# Reading a nanobody interface on a Spirochaetales nucleotidyltransferase

The surface this nanobody covers combines a largely helical stretch, the loop that follows it, neighbouring strands and the end of the chain. It belongs to a nucleotidyltransferase from Spirochaetales, possibly just one domain of that protein, and mixes charged side chains with hydrophobic ones.

Target sequence: MAREYVNQRILSAAATKIRARYDSAQIILFGSTARGTDIPGSDIDLCVVIENPSERLLDISRVLRKDLHPILSGPLDLLVYDKNTFEDRSAFPLTMEAEIAEQGVRL

Starting nanobody: QVQLVESGGGLVQPGGRLRLSCAASGFTFKNPAMQWYRQSPGTERELVAAIALRTGRIDYGDSVKGRFTISRDNAKTTVYLEMNSLKPEDTATYYCSAIADLQKYWGRGTQVTVSS

Predicted structure:
């Protein structure tokens, strides 16, 4: 089945939903959608960076996936990081975190 | 405002040594990672060394392993690059970088020239 292309309205709604729970979250679109090379059926790739999270990252991820499901019509690749871990890892080339930091689009 | 200032560059003969310094200001010293890059005209910037300050993880570019050492002075907000056994191929502008608030900050660079 053809999947609806990601557009700015959908991305803005997703960012708003995430920030309703984590108001200071940094949200980064990455992957083919961020580069403008996405096709129907492409995953939506989101990276959510939270400073000093008080919950386990796996629990945050589960809650956000549930919140985003009705907004995003298609597969979601969601990565959730604490800020310190993300920044440490993004210093090393060839990591996913470095790619996200360099080429991602902030929402 | 975050500021990174490199120093210690210069002209050196092949086989020589230099020590580069990067003084960081404008952020807390618990910054997660700092890096050294280099660039020659007409080429892309190349990672030389990286250090994640919270974990102590260090990595080097393949062309400098065994010759260069990255380190830090926790009493000052300074990161160093000890460069030994320098080759003409190491000639480049060397840049310090850091990641803060999901942004990458760059210093202005310091020139290293390895020539007879």
């Amino acid at each position: 089945m053809a999947r609806e292309y990601v557009n700015q309205r959908i991305l803005s709604a997703a960012a708003t939903k995430i920030r309703a729970r984590y108001d200071s979250a940094q949200i980064i679109l990455f992957g083919s959608t961020a580069r403008g090379t996405d096709i129907p059926g492409s995953d939506i790739d989101l990276c959510v960076v939270i400073e000093n999270p008080s919950e386990r990252l796996l629990d945050i991820s589960r809650v956000l996936r549930k919140d985003l499901h009705p907004i995003l019509s298609g597969p979601l690749d969601l990565l959730v990081y604490d800020k310190n871990t993300f920044e440490d890892r993004s210093a090393f080339p060839l990591t996913m975190e470095a790619e996200i930091a360099e080429q991602g689009v902030r929402l | 405002q975050v500021q990174l200032v490199e120093s210690g560059g210069g002209l050196v003969q092949p086989g020589g040594r230099l020590r580069l310094s990067c003084a960081a200001s404008g952020f807390t010293f618990k910054n997660p990672a700092m890096q050294w890059y280099r660039q020659s005209p007409g080429t892309e910037r190349e990672l030389v060394a990286a250090i994640a300050l919270r974990t102590g993880r260090i990595d080097y570019g393949d062309s400098v392993k065994g010759r260069f050492t990255i380190s830090r002075d926790n009493a000052k907000t300074t990161v160093y690059l000890e460069m030994n056994s320098l080759k003409p191929e190491d000639t480049a502008t060397y840049y310090c970088s850091a990641i803060a608030d999901l942004q990458k900050y760059w210093g202005r660079g310091t020139q290293v020239t390895v020539s007879s």

Numbering is sequential along each chain and follows no antibody scheme. Every structure and outcome here comes from prediction, not measurement, and real binding may differ. Each trial edits the binder and is compared with the working design, the best one so far.

## Trial 1

Would you expect p.Pro32Asn/p.Ala52Met to make a stronger or weaker binder?

Result: Much weaker, by prediction. Pro32 in CDR1 has no steady target contact, while Ala52 in CDR2 rests against target Asp88 and Phe92. The variant has no reliable placement. Methionine may crowd that spot, or losing proline may loosen CDR1. Both edits are dropped.

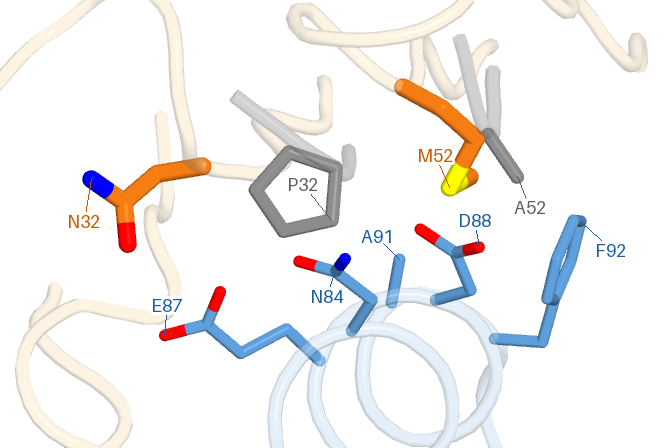
Edits p.Pro32Asn/p.Ala52Met near target Asp88 and Phe92, with old side chains gray, new ones orange and target residues blue. The close-ups each come from a single predicted structure, whose polar contacts are dashed; the description keeps to bonds found in a majority of the models.

## Trial 2

Does p.Pro32Tyr/p.Ile99Phe compromise recognition of the target?

Result: Yes, predicted recognition is compromised. Ile99 in CDR3 lies against target Glu87 and Ser90. With rings there and in CDR1, the binder's position becomes uncertain, perhaps for lack of room. Neither edit stays.

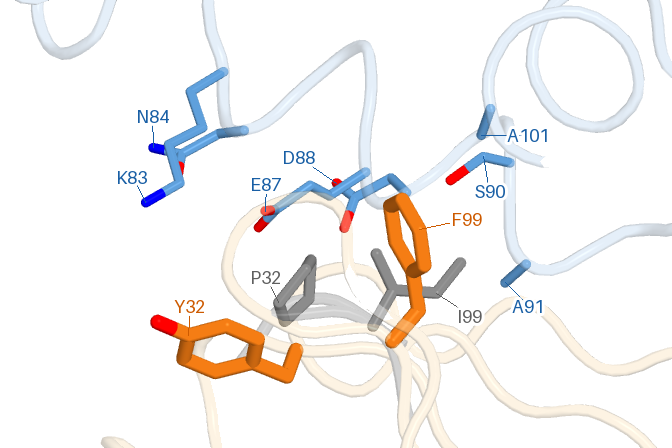
Edits p.Pro32Tyr/p.Ile99Phe with target Glu87, Ser90 and Ala91.

## Trial 3

How does p.Gln35Trp/p.Ala100Asn affect recognition?

Result: Predicted recognition suffers badly. Gln35 in CDR1 touches target Ala91 and hydrogen-bonds to its backbone; Ala100 in CDR3 only grazes target Glu87. No dependable complex emerges, possibly because tryptophan is too bulky to reproduce glutamine's bond. The pair is discarded.

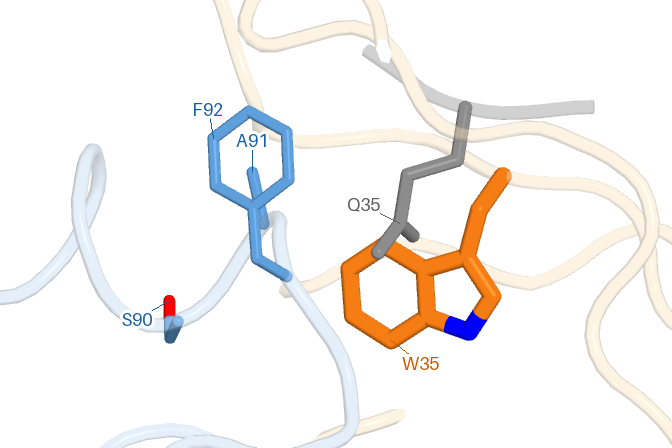
Edit p.Gln35Trp beside target Ser90, Ala91 and Phe92.

## Trial 4

Which word fits the p.Arg54Glu/p.Arg57Gly variant's binding, stronger or weaker?

Result: Weaker, by a large predicted margin. In CDR2, Arg54 hydrogen-bonds to target Asn84 and forms a salt bridge with Asp88, while Arg57 leans on target Phe92. The variant finds no settled position. Glutamate would plausibly repel Asp88, and glycine offers Phe92 no side chain. Both arginines remain.

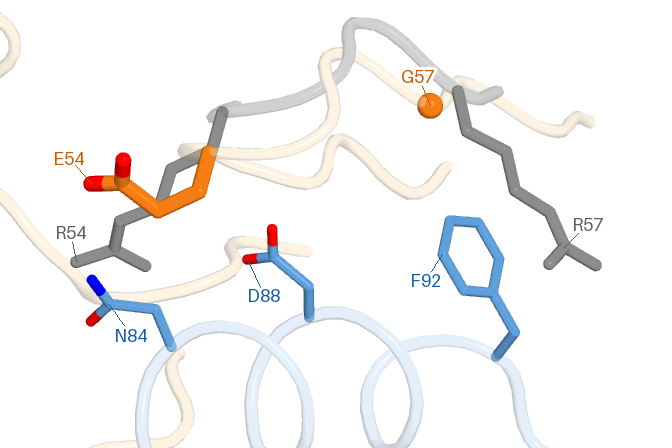
Edits p.Arg54Glu/p.Arg57Gly with target Asn84, Asp88 and Phe92.

## Trial 5

Would p.Gln35Leu/p.Gln103Tyr be worth keeping for binding?

Result: No, predicted binding declines sharply. Leucine's side chain cannot make Gln35's hydrogen bond to target Ala91. Gln103 in CDR3 only brushes target Arg106, so its contacts say little about tyrosine's effect. The variant cannot be placed reliably and is set aside.

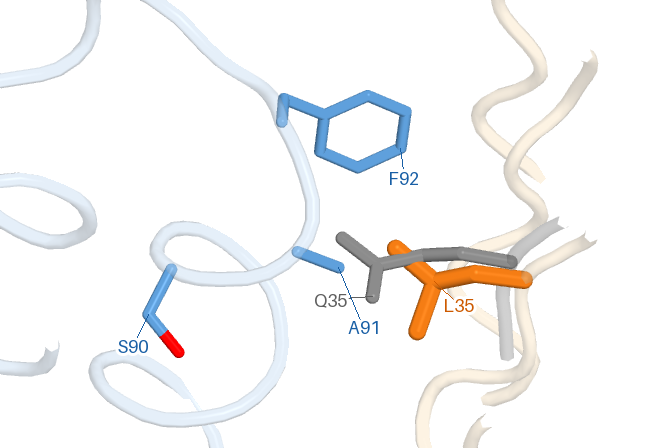
Edit p.Gln35Leu near target Ser90, Ala91 and Phe92.

## Trial 6

With p.Gln35Leu/p.Ile99His, would you call the binder stronger or weaker?

Result: Weaker, as modelled. Binder Leu35 loses the backbone bond and merely skims target Ala91 and Pro93. Binder His99 hydrogen-bonds to target Ser90 and touches Ala91, but leaves Glu87. Binder Leu102 gains target Arg106 while losing packing against Val49 and Glu87, and binder Ala52 parts from Asp88. The new bond apparently cannot offset these losses, and neither edit is kept.

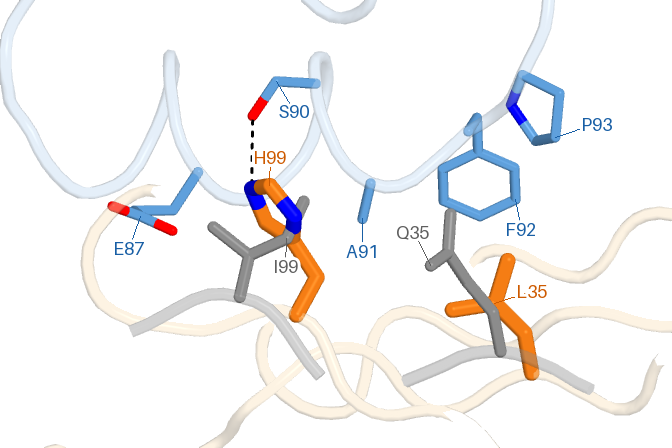
Edits p.Gln35Leu/p.Ile99His with target Glu87, Ser90, Ala91 and Pro93.

## Trial 7

Is recognition compromised by p.Ala33Arg/p.Arg57Lys?

Result: Yes, severely, in the prediction. Ala33 in CDR1 meets target Ala91, and binder Arg57 meets target Phe92. The variant yields no trustworthy arrangement. Lysine conserves the charge, so crowding by arginine between the former alanine partners seems the likelier cause. The working design stands.

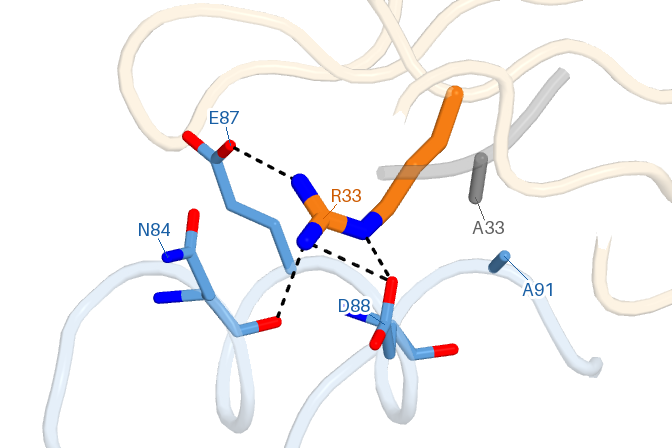
Edit p.Ala33Arg near target Glu87, Asp88 and Ala91.

## Trial 8

What does p.Ile51Met/p.Ile99Val do to recognition?

Result: Predicted recognition improves. Position 51 in CDR2 stays peripheral, grazing target Ala91 instead of Phe92. Binder Val99 keeps target Ser90 and trades Glu87 for Ala101. Binder Asp101 gains a salt bridge to target Arg106, and binder Lys104 gains a backbone-to-backbone hydrogen bond with target Ala101. The shorter valine may let CDR3 settle better, although methionine could contribute. Both edits enter the working design.

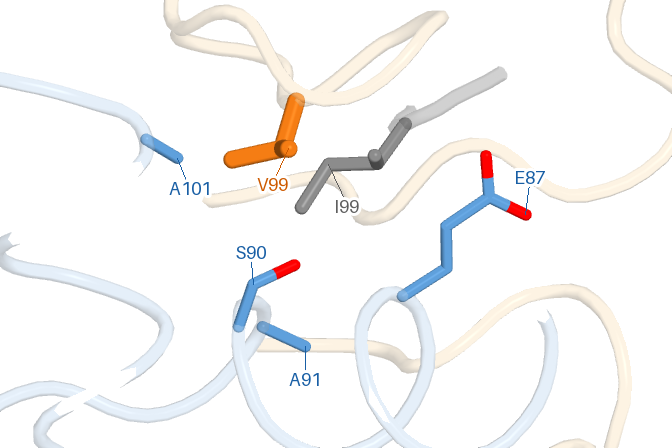
Edit p.Ile99Val with target Glu87, Ser90 and Ala101.

## Trial 9

Stronger or weaker: which describes p.Thr55Leu/p.Leu102Glu?

Result: Far weaker, by prediction. Leu102 in CDR3 sits among target Gln26, Ile28, Val49, Lys83, Phe86 and Glu87, whereas Thr55 in CDR2 hardly reaches target Asp88. No convincing complex forms. Burying a carboxylate in a partly hydrophobic pocket beside Glu87 is probably costly. Both edits are rejected.

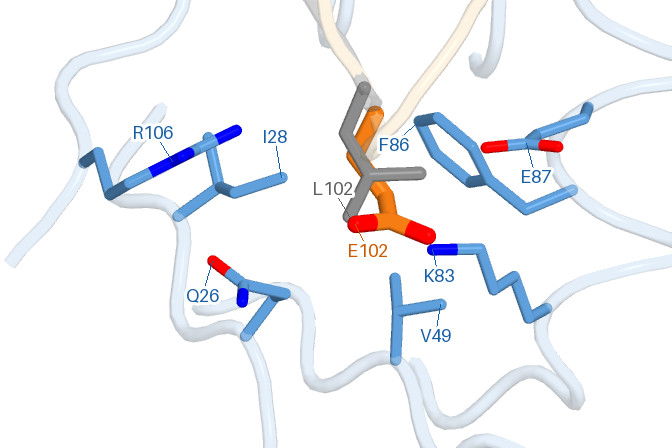
Edit p.Leu102Glu among target Ile28, Val49, Phe86 and Glu87.

## Trial 10

On the present working design, is p.Arg54Glu/p.Arg57Gly worth adopting?

Result: No, predicted binding falls steeply. Binder Arg54 still pairs with target Asp88 and touches Asn84, and binder Arg57 still covers Phe92. As in trial 4, replacing them leaves the placement uncertain, so the intervening edits offer no rescue. The arginines stay.

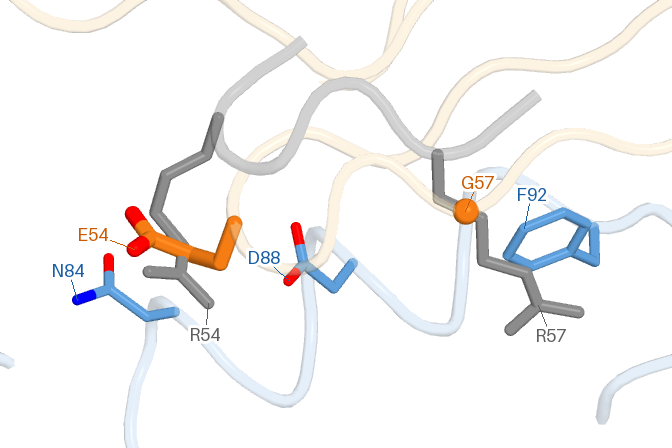
Edits p.Arg54Glu/p.Arg57Gly beside target Asn84, Asp88 and Phe92.

## Trial 11

Does p.Ala50Val/p.Leu102Tyr give a stronger or weaker binder?

Result: A much weaker one is predicted. Val50 in CDR2 keeps alanine's contact with target Phe92 and adds Ala91. Binder Tyr102 retains target Gln26, Val49 and Lys83 and bonds to Glu87 through its backbone, but loses Ile28 and Phe86. Binder Ala33 leaves target Ala91, and Val99 leaves Ser90 and Ala101. The added bulk may prise these surfaces apart. Neither edit survives.

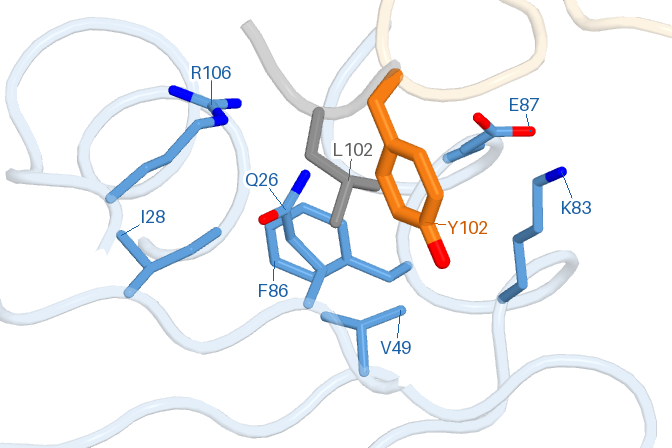
Edit p.Leu102Tyr with target Gln26, Ile28, Val49 and Phe86.

## Trial 12

Does p.Arg54Glu/p.Val99Phe impair recognition?

Result: Yes, predicted recognition is heavily impaired. Binder Arg54's salt bridge to target Asp88 gives way to like charges, and a ring replaces the valine against target Ser90 and Ala101. No reliable position is found. Each edit has appeared in other losing pairs, so either could be responsible, and both are dropped.

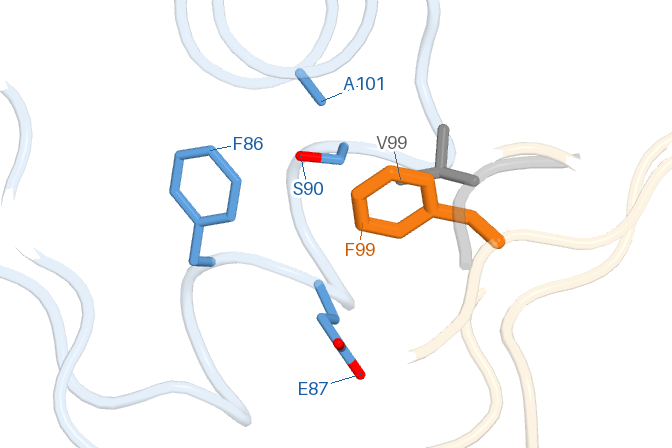
Edit p.Val99Phe near target Phe86, Ser90 and Ala101.

## Trial 13

Can you work out the effect of p.Asp101Glu/p.Lys104Phe on recognition?

Result: Modelled recognition suffers. In CDR3, Glu101 keeps aspartate's salt bridge to target Lys83 but loses the one to Arg106 and the hydrogen bond to Gln26. It makes backbone bonds to target Glu87 and Arg106, yet brings its charge near Glu87. Binder Phe104 rests on target Ala101 and Glu102 without lysine's backbone bond. Binder Val99 and Leu102 also shed some packing. The polar fit seems poorer, and the pair is discarded.

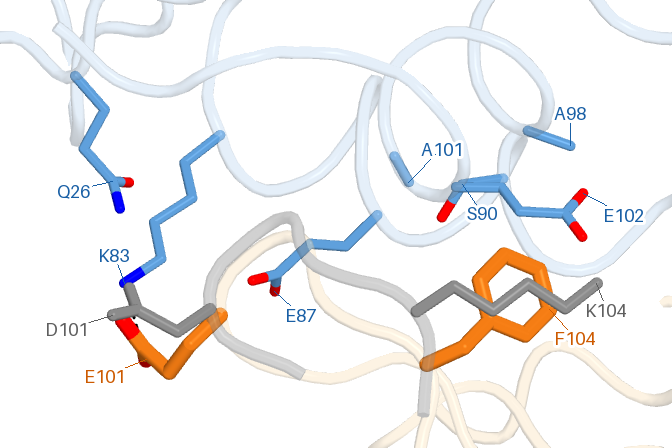
Edits p.Asp101Glu/p.Lys104Phe with target Lys83, Glu87, Ala101 and Glu102.

## Trial 14

Pick the word for p.Ala33Ser/p.Gln35Ile binding: stronger or weaker?

Result: Weaker, and greatly so in the prediction. Both original CDR1 residues touch target Ala91. Serine adds polarity against its methyl group, while isoleucine removes the amide that bonds to its backbone. Either might explain why no dependable complex appears. The working design is unchanged.

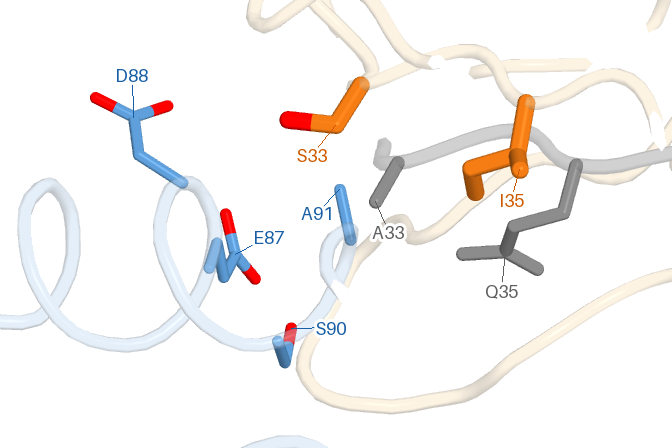
Edits p.Ala33Ser/p.Gln35Ile around target Ser90 and Ala91.

## Trial 15

If p.Asn31His/p.Thr55Lys were made, would it be worth keeping?

Result: No, predicted binding drops sharply. Asn31 in CDR1 just brushes target Glu87, as binder Thr55 does Asp88. Lysine might seem suited to an acidic neighbour, yet the variant has no settled placement. These faint contacts do not explain the loss. Neither edit stays.

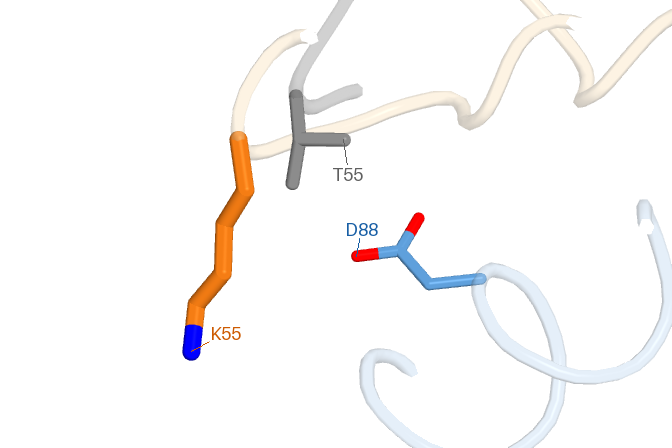
Edit p.Thr55Lys beside target Asp88.

## Trial 16

Would p.Leu102Phe/p.Lys104Arg make the binder stronger or weaker?

Result: Much weaker, as computed. Binder Phe102 keeps the pocket's hydrophobic residues but exchanges target Lys83 and Glu87 for Ala101 and Arg106. Binder Arg104 gains a salt bridge to target Glu102 and loses the backbone bond to Ala101. As in trial 11, binder Val99 leaves target Ser90 and Ala101, suggesting that a ring at 102 displaces CDR3. Binder Gln35 also stops packing against Ala91. Both edits are rejected.

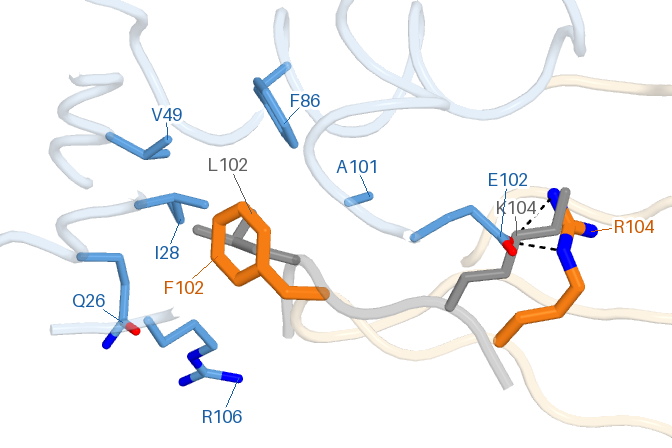
Edits p.Leu102Phe/p.Lys104Arg with target Ile28, Phe86, Glu102 and Arg106.

## Trial 17

Does p.Asn31Tyr/p.Leu102Thr compromise recognition?

Result: No, predicted recognition improves. Binder Tyr31 makes no steady contact. Binder Thr102 keeps target Gln26, Ile28, Val49 and Phe86, gives up packing against Lys83 and Glu87, and makes backbone hydrogen bonds to Glu87 and Arg106. Binder Gln103 now rests on Arg106. However, binder Asp101 loses its bonds to target Gln26 and Arg106 and lies near the like-charged Glu87. Compact threonine may seat the backbone better, though an indirect role for tyrosine remains possible. Both edits join the working design.

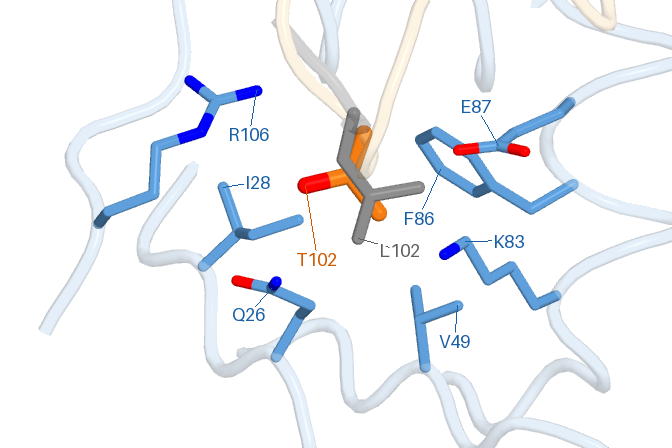
Edit p.Leu102Thr among target Ile28, Val49, Phe86, Glu87 and Arg106.

## Trial 18

How is recognition affected by p.Arg54Asn/p.Arg57Leu?

Result: Predicted recognition suffers. Binder Asn54 still touches target Asn84 and Asp88, with hydrogen bonds to Asp88 replacing the salt bridge. Binder Leu57 keeps target Phe92. Elsewhere, binder Thr55 gains a backbone bond to Asp88, binder Lys104 packs against target Ala101, and binder Trp106 bonds to target Glu102. These gains may be worth less than the arginines' positive charge near an acidic surface. Neither edit is kept.

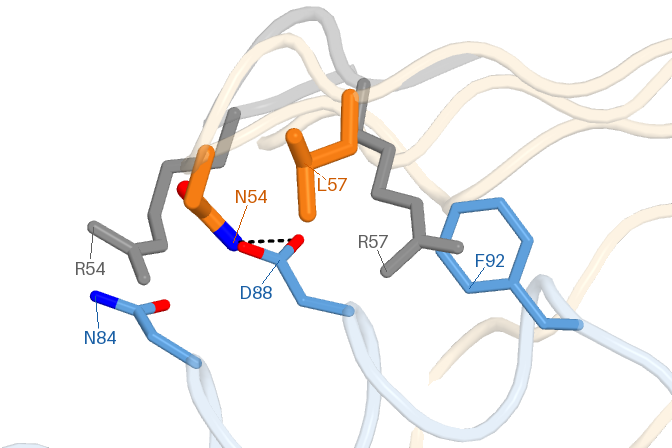
Edits p.Arg54Asn/p.Arg57Leu with target Asn84, Asp88 and Phe92.

## What the target wants

The best design carries p.Asn31Tyr/p.Ile51Met/p.Ile99Val/p.Leu102Thr. It is predicted to bind far better than the starting nanobody, with moderate confidence in the modelled interface.

Final sequence: QVQLVESGGGLVQPGGRLRLSCAASGFTFKYPAMQWYRQSPGTERELVAAMALRTGRIDYGDSVKGRFTISRDNAKTTVYLEMNSLKPEDTATYYCSAVADTQKYWGRGTQVTVSS

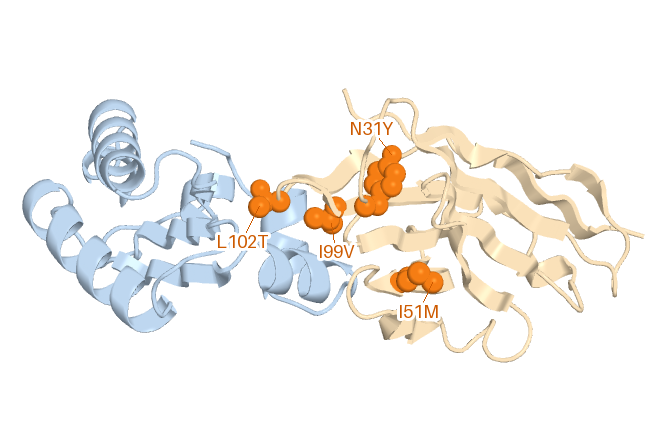
The whole final complex, with the target pale blue, the binder pale orange and side chains that differ from the start as orange spheres.

Edits always come in pairs, so preferences at single positions are inferences. In CDR1, the predictions favor a small Ala33 against target Ala91, with Gln35 bonding to that residue's backbone. Binder Ala50, Ala52, Arg57 and Asp59 surround target Phe92, and framework Leu47 covers Pro93. Binder Arg54 supplies the favored positive partner for target Asp88.

In CDR3, the predictions favor compact, branched side chains: Val99 against target Ser90 and Ala101, and Thr102 in the pocket of target Gln26, Ile28, Val49 and Phe86. Binder Asp101 pairs with target Lys83, while the loop's backbone bonds to target Glu87, Ala101 and Arg106.

They disfavor designs with rings at binder positions 99 or 102, acids at 54 or 102, greater bulk at 33, 50 or 52, or a hydrophobic replacement for Gln35. On this surface, they favor small side chains that preserve backbone bonding and complementary charges.